Minibinder design against RPABC3

Target, RNA polymerase subunit RPABC3 from Sordariomycetes: MAGLGSDAQLFEDNFRVHKLSDKKYDRVDRIYATSEDKSIEITLDINNELFPCKEGDELNMLIATSLHYDGTKDDERGWRDVAKMGASEGSLADQYDYVCYGKIYKFEDGEDGQTIKAYISFGGLLMSLVGPYKKLTPLRVEYVYLLVRRR

Starting binder, 67 residues: GPRVFIEEEYDEEEGALKVRVEVGDRVVEATLYASPFDEEKIARFSSAITDALRKHDGPVRLDVNLD

Predicted structure:
């Protein structure tokens, strides 16, 4: 499949990092970033050696349920992880610098009824997204990949 | 820089957080046992993974118990 986007690609936007946490652990930073139209605010815990960020960095972020270009869902039956079929020549991850797999564990409605807040855990490293229902409602799923690249 | 790939999964049967990190050809598979999990233990786990990536050229497995 050669097209942009698939049913598995739930959210994509460009963000600018405007703050890092003042308090830090040795290897973990919390970054704060806002989308270009300022409608979405995120926080993201990162391993600061593997993917260092600074204020002013611009990032493209994609959230997807599958790494296959055609959106084919991963087989959860285990045996396919080892004996992968030649169904895909590469993965969506090849286009990105930092890829995490994690669980969406909470949603909160905003006071105005037009925004939601989504919370994602990547093995305890946390991400939050606050923004419009129209953009974030597709995240009403359980497990996702977060794919990040520098612009 | 080389692409970083992190796969994280909580294993409910073991009560363990399992992480696989790939940076170029280097691979660390790490398991954290912690009860309870908290921010400090997660940061220590991340630090241990980073240290393993620095010290080893080939694949390595480590278990971290912070109970």
């Amino acid at each position: 499949m050669a097209g942009l986007g698939s049913d598995a690609q739930l959210f994509e936007d460009n963000f600018r990092v405007h703050k890092l946490s003042d308090k830090k652990y040795d290897r973990v930073d919390r970054i704060y970033a806002t989308s270009e139209d300022k409608s979405i605010e995120i926080t993201l815990d990162i391993n600061n050696e593997l993917f260092p960020c600074k204020e002013g960095d611009e990032l493209n972020m994609l959230i997807a349920t599958s790494l296959h270009y055609d959106g084919t869902k991963d087989d959860e039956r285990g045996w396919r992880d080892v004996a992968k079929m030649g169904a895909s020549e590469g993965s969506l991850a090849d286009q990105y610098d930092y890829v995490c797999y994690g669980k969406i564990y909470k949603f909160e409605d905003g006071e105005d009824g037009q925004t939601i807040k989504a919370y994602i855990s990547f093995g305890g490293l946390l991400m939050s997204l606050v923004g419009p229902y129209k953009k974030l409602t597709p995240l009403r799923v359980e497990y996702v990949y977060l794919l990040v690249r520098r612009r | 820089g080389p692409r970083v790939f992190i796969e994280e999964e909580y294993d409910e049967e073991e009560g363990a957080l399992k992480v696989r990190v790939e940076v170029g050809d280097r691979v660390v598979e790490a398991t954290l046992y912690a009860s309870p999990f908290d921010e400090e233990k997660i940061a220590r786990f991340s630090s241990a993974i980073t240290d393993a990536l620095r010290k080893h050229d080939g694949p390595v497995r480590l278990d971290v118990n912070l109970d």

The site centred on the target's strand from Asp97 to Gly102, which paired with the binder's first strand. The binder's helix lay across target Tyr25, Arg27, Asn47, Glu49 and the turn at Gly123 and Gly124. All structures and outcomes here were computed, and none was measured. Each step modified the template, meaning the best design up to that point.

Step 1 changed binder Val4 to Pro. The valine touched target Leu50 and Tyr98 and made backbone hydrogen bonds with Asp97 and Val99. The variant outperformed the start in silico and became the template. Proline, lacking an amide hydrogen, lost the Asp97 bond but kept the rest, while binder Ile6 reached Leu50 and Glu8 paired with target Tyr101. The rigid ring may have steadied the entry to the strand.

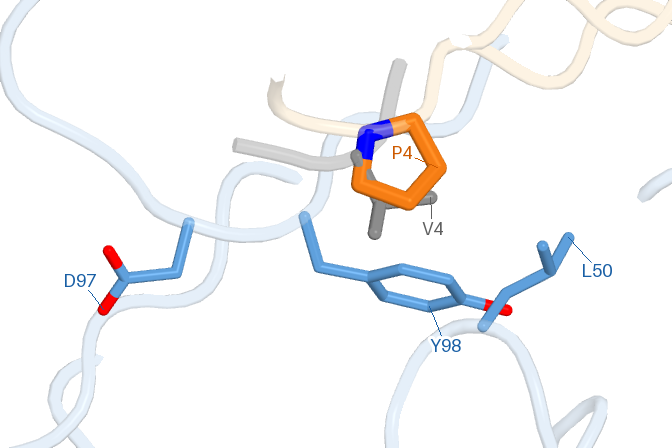
Val4 to Pro beside target Leu50, Asp97 and Tyr98, with the old side chain gray, the new one orange and the target blue. Only one of the repeated predictions is pictured each time, with dashes for its possible hydrogen bonds; only those that persist from model to model count as bonds in the text.

Step 2 combined Glu7 to Pro with Glu40 to Arg. Binder Glu7 contacted target Trp79, Arg80 and Tyr101, and Glu40 touched Tyr25. The predicted effect was strongly negative, and the template stayed. No reliable binding pose emerged. A mid-strand proline probably disrupted the sheet, though the arginine may have contributed.

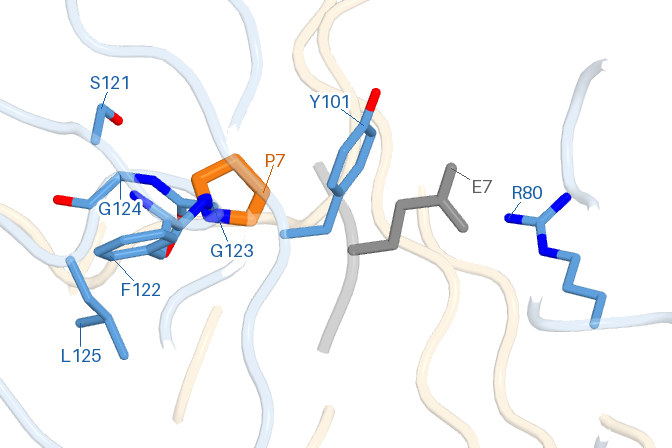
Glu7 to Pro, overlaid on the template's pose, near target Arg80 and Tyr101.

Step 3 made Ile6 to Thr and Glu39 to Gln. Binder Ile6 rested against target Leu50, Tyr98 and Cys100, and Glu39 against Tyr25. By the model, the variant was less likely to bind, and it was dropped. Gln39 still touched Tyr25, but Thr6 kept only its backbone bonds, suggesting that a small polar residue suited this hydrophobic patch poorly.

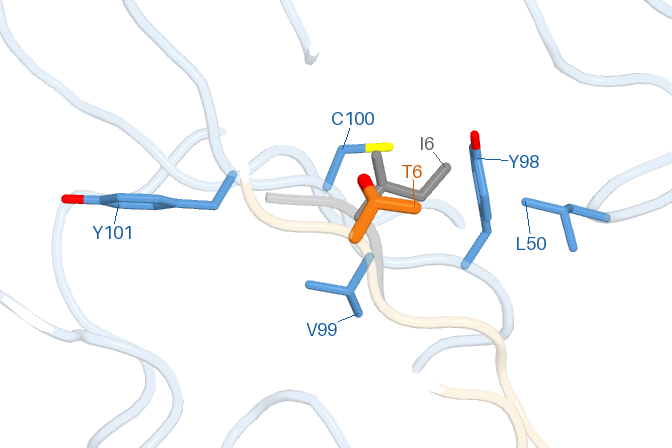
Ile6 to Thr with target Leu50, Tyr98 and Cys100.

Step 4 paired Glu7 to Val with Arg54 to Glu. Binder Glu7 had a salt bridge to target Arg80; Arg54 had one to Glu49, despite lying near the positive Arg27. The pair underperformed in silico and was discarded. Val7 touched Trp79 and Tyr101 but could not bridge to Arg80. Glu54 gained a bridge to Arg27 while facing Glu49, apparently trading one repulsion for another.

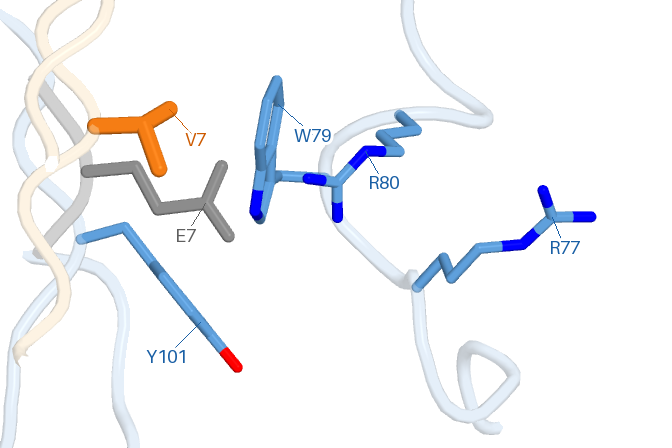
Glu7 to Val with target Trp79, Arg80 and Tyr101.

Step 5 changed binder Ile42, which lay against target Gly124, to Gln. The predicted effect was negative, so isoleucine remained. Glutamine kept that contact, although binder Glu8 lost target Gly102 and Arg20 left Arg80. Isoleucine's branched, nonpolar shape may have fitted better against the turn.

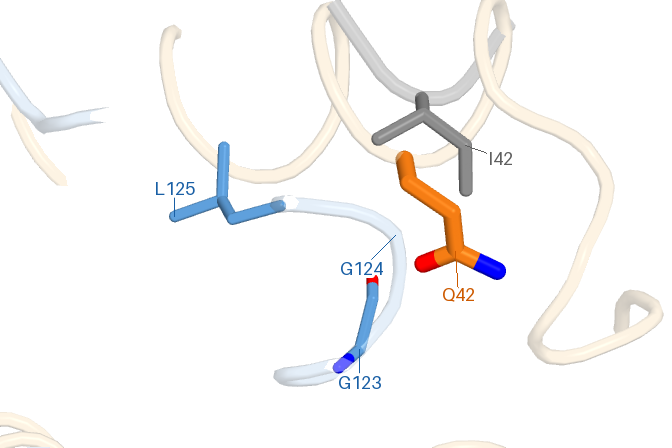
Ile42 to Gln beside target Gly123, Gly124 and Leu125.

Step 6 replaced binder Val19, in contact with target Gly123, with Leu. The model made this variant much less likely to bind, and it was set aside. It could not be placed on the target with confidence. Valine favors strands, and the longer leucine may have disturbed the binder's own packing.

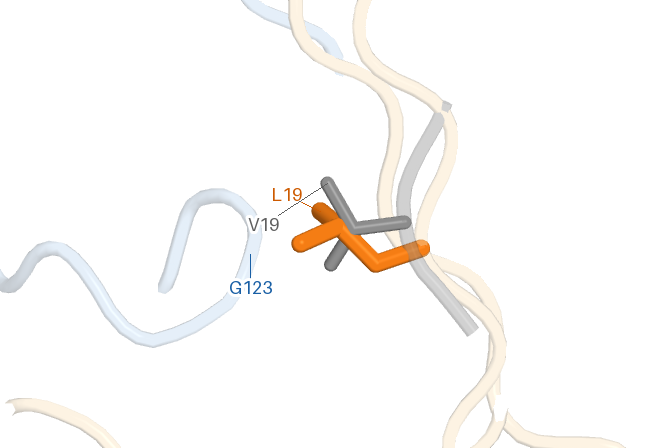
Val19 to Leu near target Gly123.

Step 7 introduced Leu17 to Gln and Ile42 to Arg, at binder positions touching target Gly123 and Gly124 respectively. In silico it underperformed the template, which was retained. Arg42 gained a salt bridge to Asp45 and a hydrogen bond to the Gly124 backbone, while Gln17 only grazed the turn. The polar gains perhaps did not repay the lost nonpolar cover.

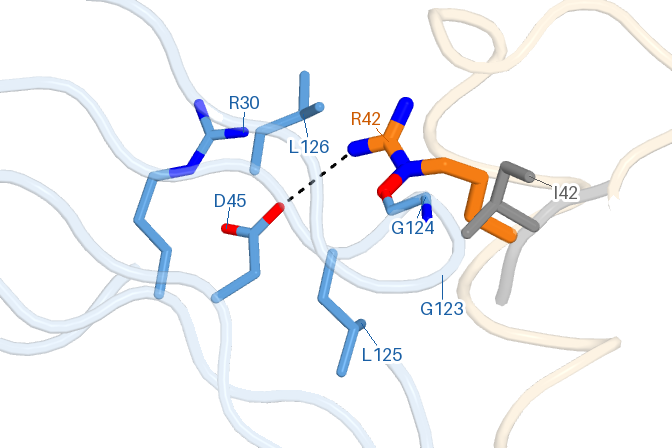
Ile42 to Arg with target Asp45 and Gly124.

Step 8 made Glu8 to Ala and Thr50 to Ser. Binder Glu8 lay against target Gly102, Phe122 and Gly123 and hydrogen-bonded to Ser121 and the Gly123 backbone. Thr50 touched Arg27 and Glu49 and bonded to Asn47. The predicted effect was strongly positive, and this became the template. Ala8 kept Phe122 and the Tyr101 backbone pairing, and Ser50 kept the Asn47 bond. Binder Glu9 and Tyr10 now reached target Tyr143, and Ser47 bonded to Arg27. Smaller side chains, and no partly buried charge at position 8, may have let the binder settle closer, but neither substitution was tested alone.

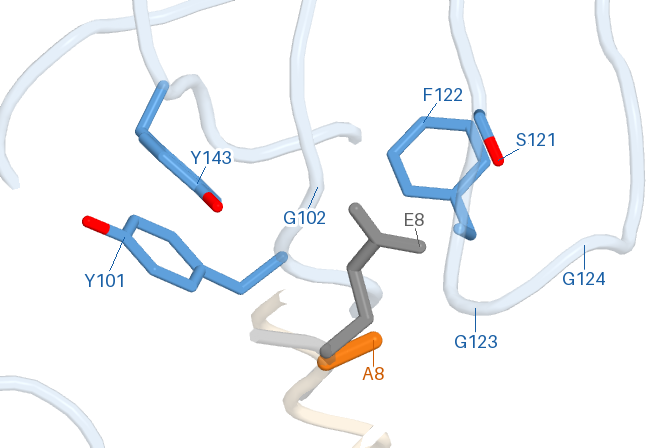
Glu8 to Ala with target Tyr101, Phe122, Gly123 and Tyr143.

Step 9 combined Ile6 to Val with Glu29 to Lys. Binder Ile6 touched target Leu50, Tyr98 and Cys100; Glu29 had no consistent target partner. The variant was much less likely to bind, by the model, and was not kept. Val6 lost Leu50 and Tyr98, Lys29 met Trp79, and the binder's contacts with Phe122 and Tyr143 disappeared. Either substitution could have shifted the strand.

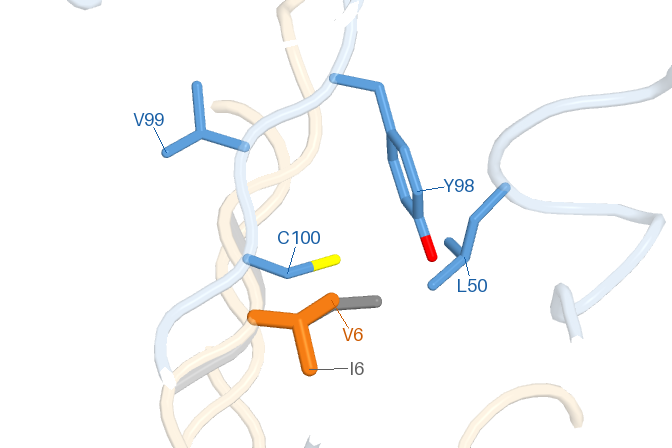
Ile6 to Val with target Leu50, Tyr98 and Cys100.

Step 10 again made Ile6 to Val, this time with Glu7 to Asp, where the binder's glutamate touched target Tyr101. The predicted effect was neutral, and the template stood. Val6 lost the same contacts, but binder Val21 reached Leu50 and Asp7 touched Trp79 and Tyr101. Valine thus seemed tolerable, pointing to Lys29 as the likelier problem in step 9.

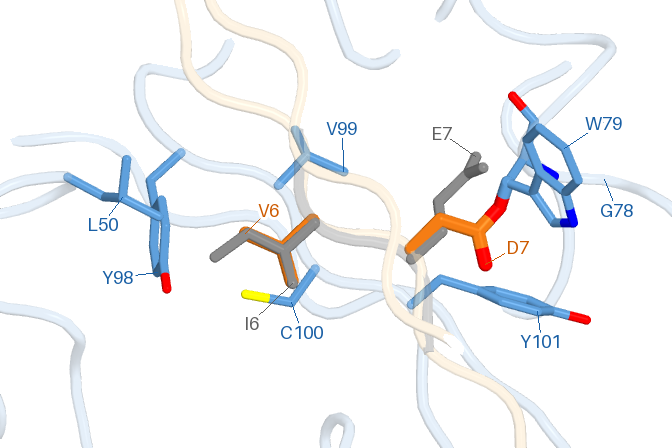
Ile6 to Val and Glu7 to Asp with target Leu50, Trp79, Cys100 and Tyr101.

Step 11 made Ala43 to Gly and Arg54 to His. Binder Ala43 sat against target Tyr25, and Arg54 bridged to Glu49. This design underperformed by a wide margin in silico and was dropped. Gly43 hardly reached Tyr25, and His54 had no stable partner. Both losses probably mattered, and glycine also tends to destabilize helices.

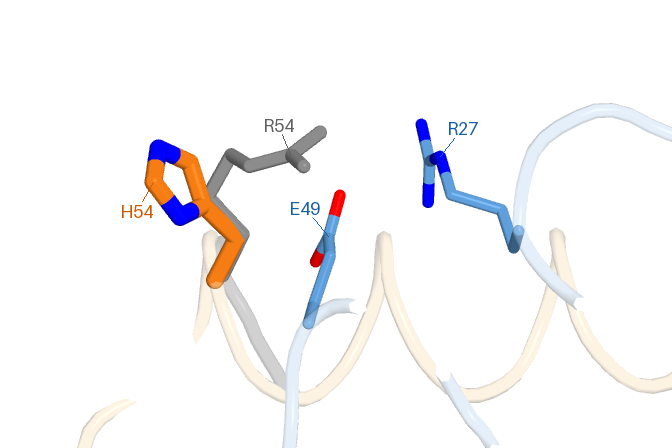
Arg54 to His near target Arg27 and Glu49.

Step 12 changed binder Phe5, which touched target Leu67, Val99 and Tyr145, to Glu. By the model, binding became less likely, so phenylalanine stayed. Glutamate merely brushed Val99, and the binder lost contacts with Tyr96 and Tyr143. A charged side chain was presumably a poor match for this hydrophobic surface.

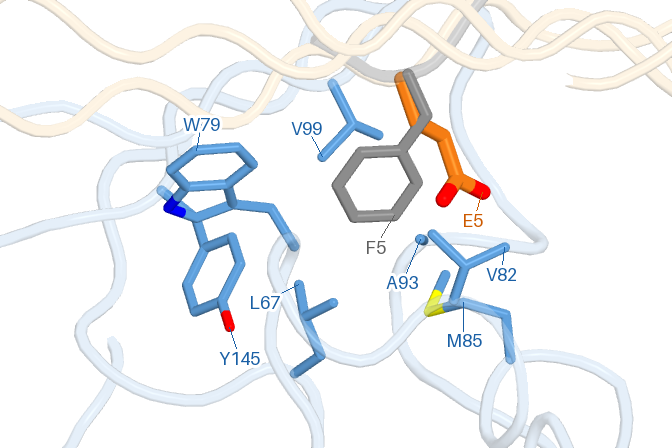
Phe5 to Glu with target Leu67, Val99 and Tyr145.

Step 13 paired Glu29 to Tyr with Ile42 to Met. Binder Glu29 made no lasting target contact, and Ile42 touched Gly124. The predicted effect was strongly negative, leaving the template unchanged. Tyr29 reached Trp79 and Val82 and Met42 kept Gly124, but binder Ala8 lost Phe122. As in step 9, new contact from position 29 may have displaced the strand, though methionine could also have been responsible.

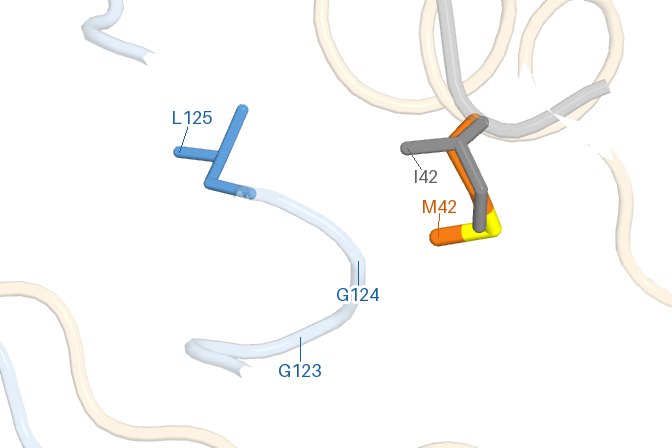
Ile42 to Met beside target Gly123, Gly124 and Leu125.

Step 14 made Glu7 to Lys and Val19 to Ala. Binder Glu7 touched target Tyr101, while Val19 by then only skimmed Gly123. The variant badly underperformed in silico and was discarded. Lys7 touched Trp79 and Tyr101, Ala19 left the target, and contacts with Leu67, Phe122 and Tyr143 were lost. Alanine may have weakened the binder's core, or lysine may have been unfavorable near target Arg80.

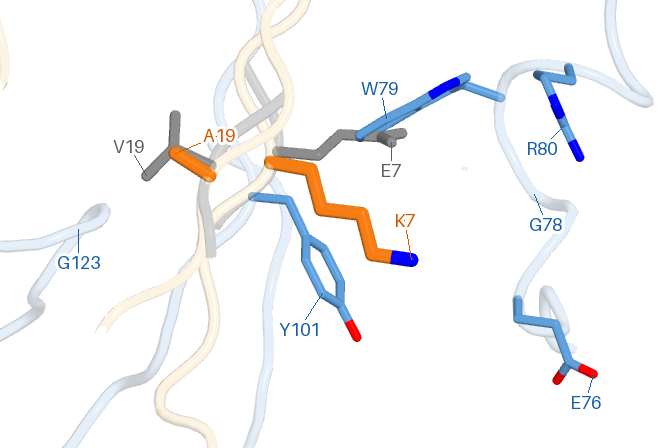
Glu7 to Lys and Val19 to Ala with target Trp79, Arg80, Tyr101 and Gly123.

Step 15 introduced Glu7 to Phe and Ser46 to Trp. Binder Glu7 touched target Tyr101, and Ser46 made only glancing contact with Val28, Asn47 and Leu125. The model found this design more likely to bind, and it became the template. Phe7 nestled among Trp79, Tyr101 and Tyr145, while Trp46 covered Leu125 and hydrogen-bonded to the Gly123 backbone. Both rings plausibly filled open space, although their separate contributions were unknown.

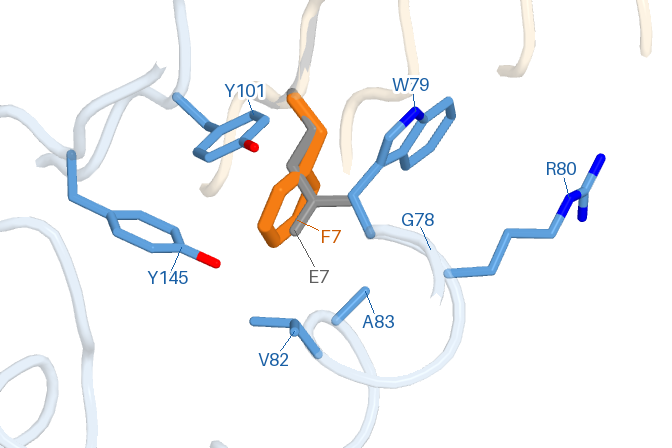
Glu7 to Phe with target Trp79, Tyr101 and Tyr145.

Step 16 changed binder Arg54, bridged to target Glu49 and close to Arg27, to Lys. The variant performed about equally in silico, and arginine was retained. Lysine reproduced both interactions, suggesting that positive charge mattered more here than shape.

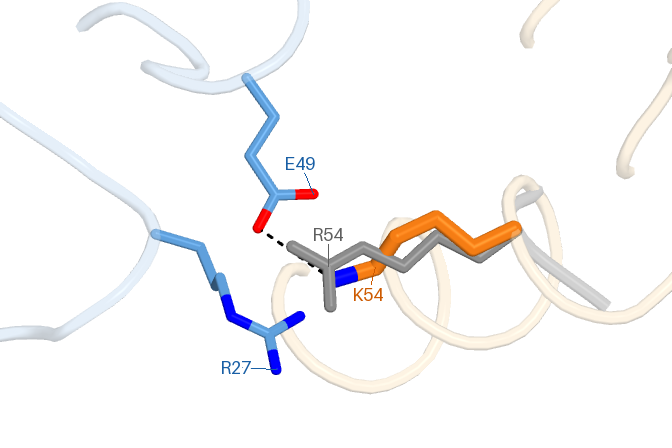
Arg54 to Lys with target Arg27 and Glu49.

Step 17 made Arg3 to Met and Pro4 to Asp. Binder Arg3 hydrogen-bonded to the backbones of target Ala93 and Tyr96 and touched Asp94, Asp97 and Val99; Pro4 touched Leu50 and paired with Val99. The predicted effect was strongly negative, and the pair was dropped. Met3 lost those hydrogen bonds, while Asp4 restored the backbone bond to Asp97. Removing a positive charge and adding a negative one beside the target's aspartates probably outweighed that gain.

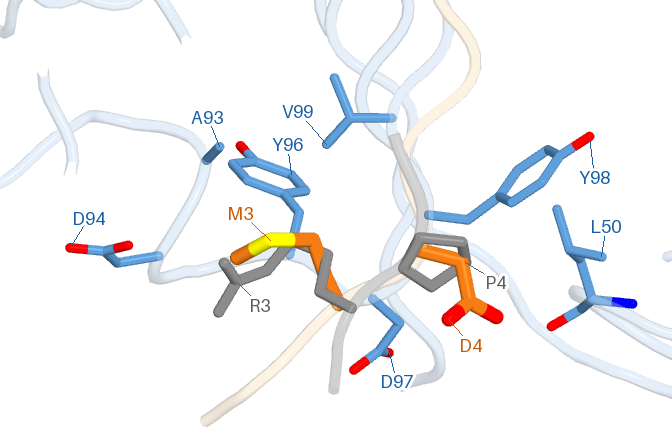
Arg3 to Met and Pro4 to Asp with target Leu50, Ala93, Asp94, Tyr96 and Asp97.

The best design came from step 15 and carried Val4 to Pro, Glu7 to Phe, Glu8 to Ala, Ser46 to Trp and Thr50 to Ser. It far outperformed the start in silico, with a confidently predicted interface.

Final binder: GPRPFIFAEYDEEEGALKVRVEVGDRVVEATLYASPFDEEKIARFWSAISDALRKHDGPVRLDVNLD

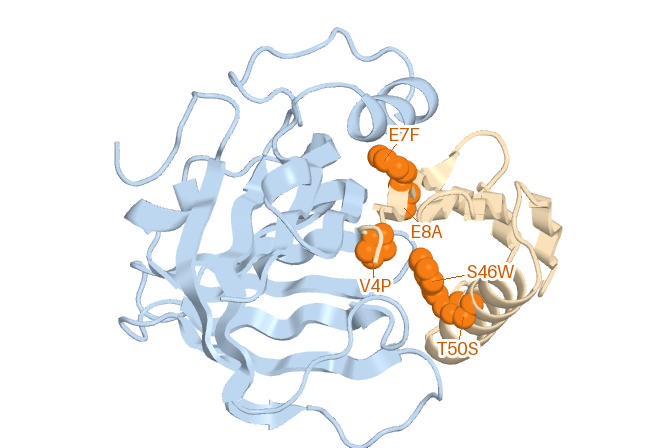
The final complex, with the target pale blue, the binder pale orange and side chains differing from the start as orange spheres.

Overall, the predictions favored a binder strand paired with target Val99 and Tyr101. Along it they favored Arg3 beside the target's aspartates, Pro4, a hydrophobic Phe5, isoleucine or valine at position 6, Phe7 in the target's aromatic cluster and a small Ala8 against Phe122. On the binder's helix they favored Ile42 and Trp46 over target Gly123 to Leu125, Ala43 against Tyr25, Ser50 at Asn47 and a positive residue at 54 facing Glu49. They disfavored mid-strand proline, glycine in the helix, polar replacements at binder positions 5, 6 and 17, and the replacements tried for Val19, Glu29 and Ile42. Many of these preferences rested on paired substitutions and remained tentative.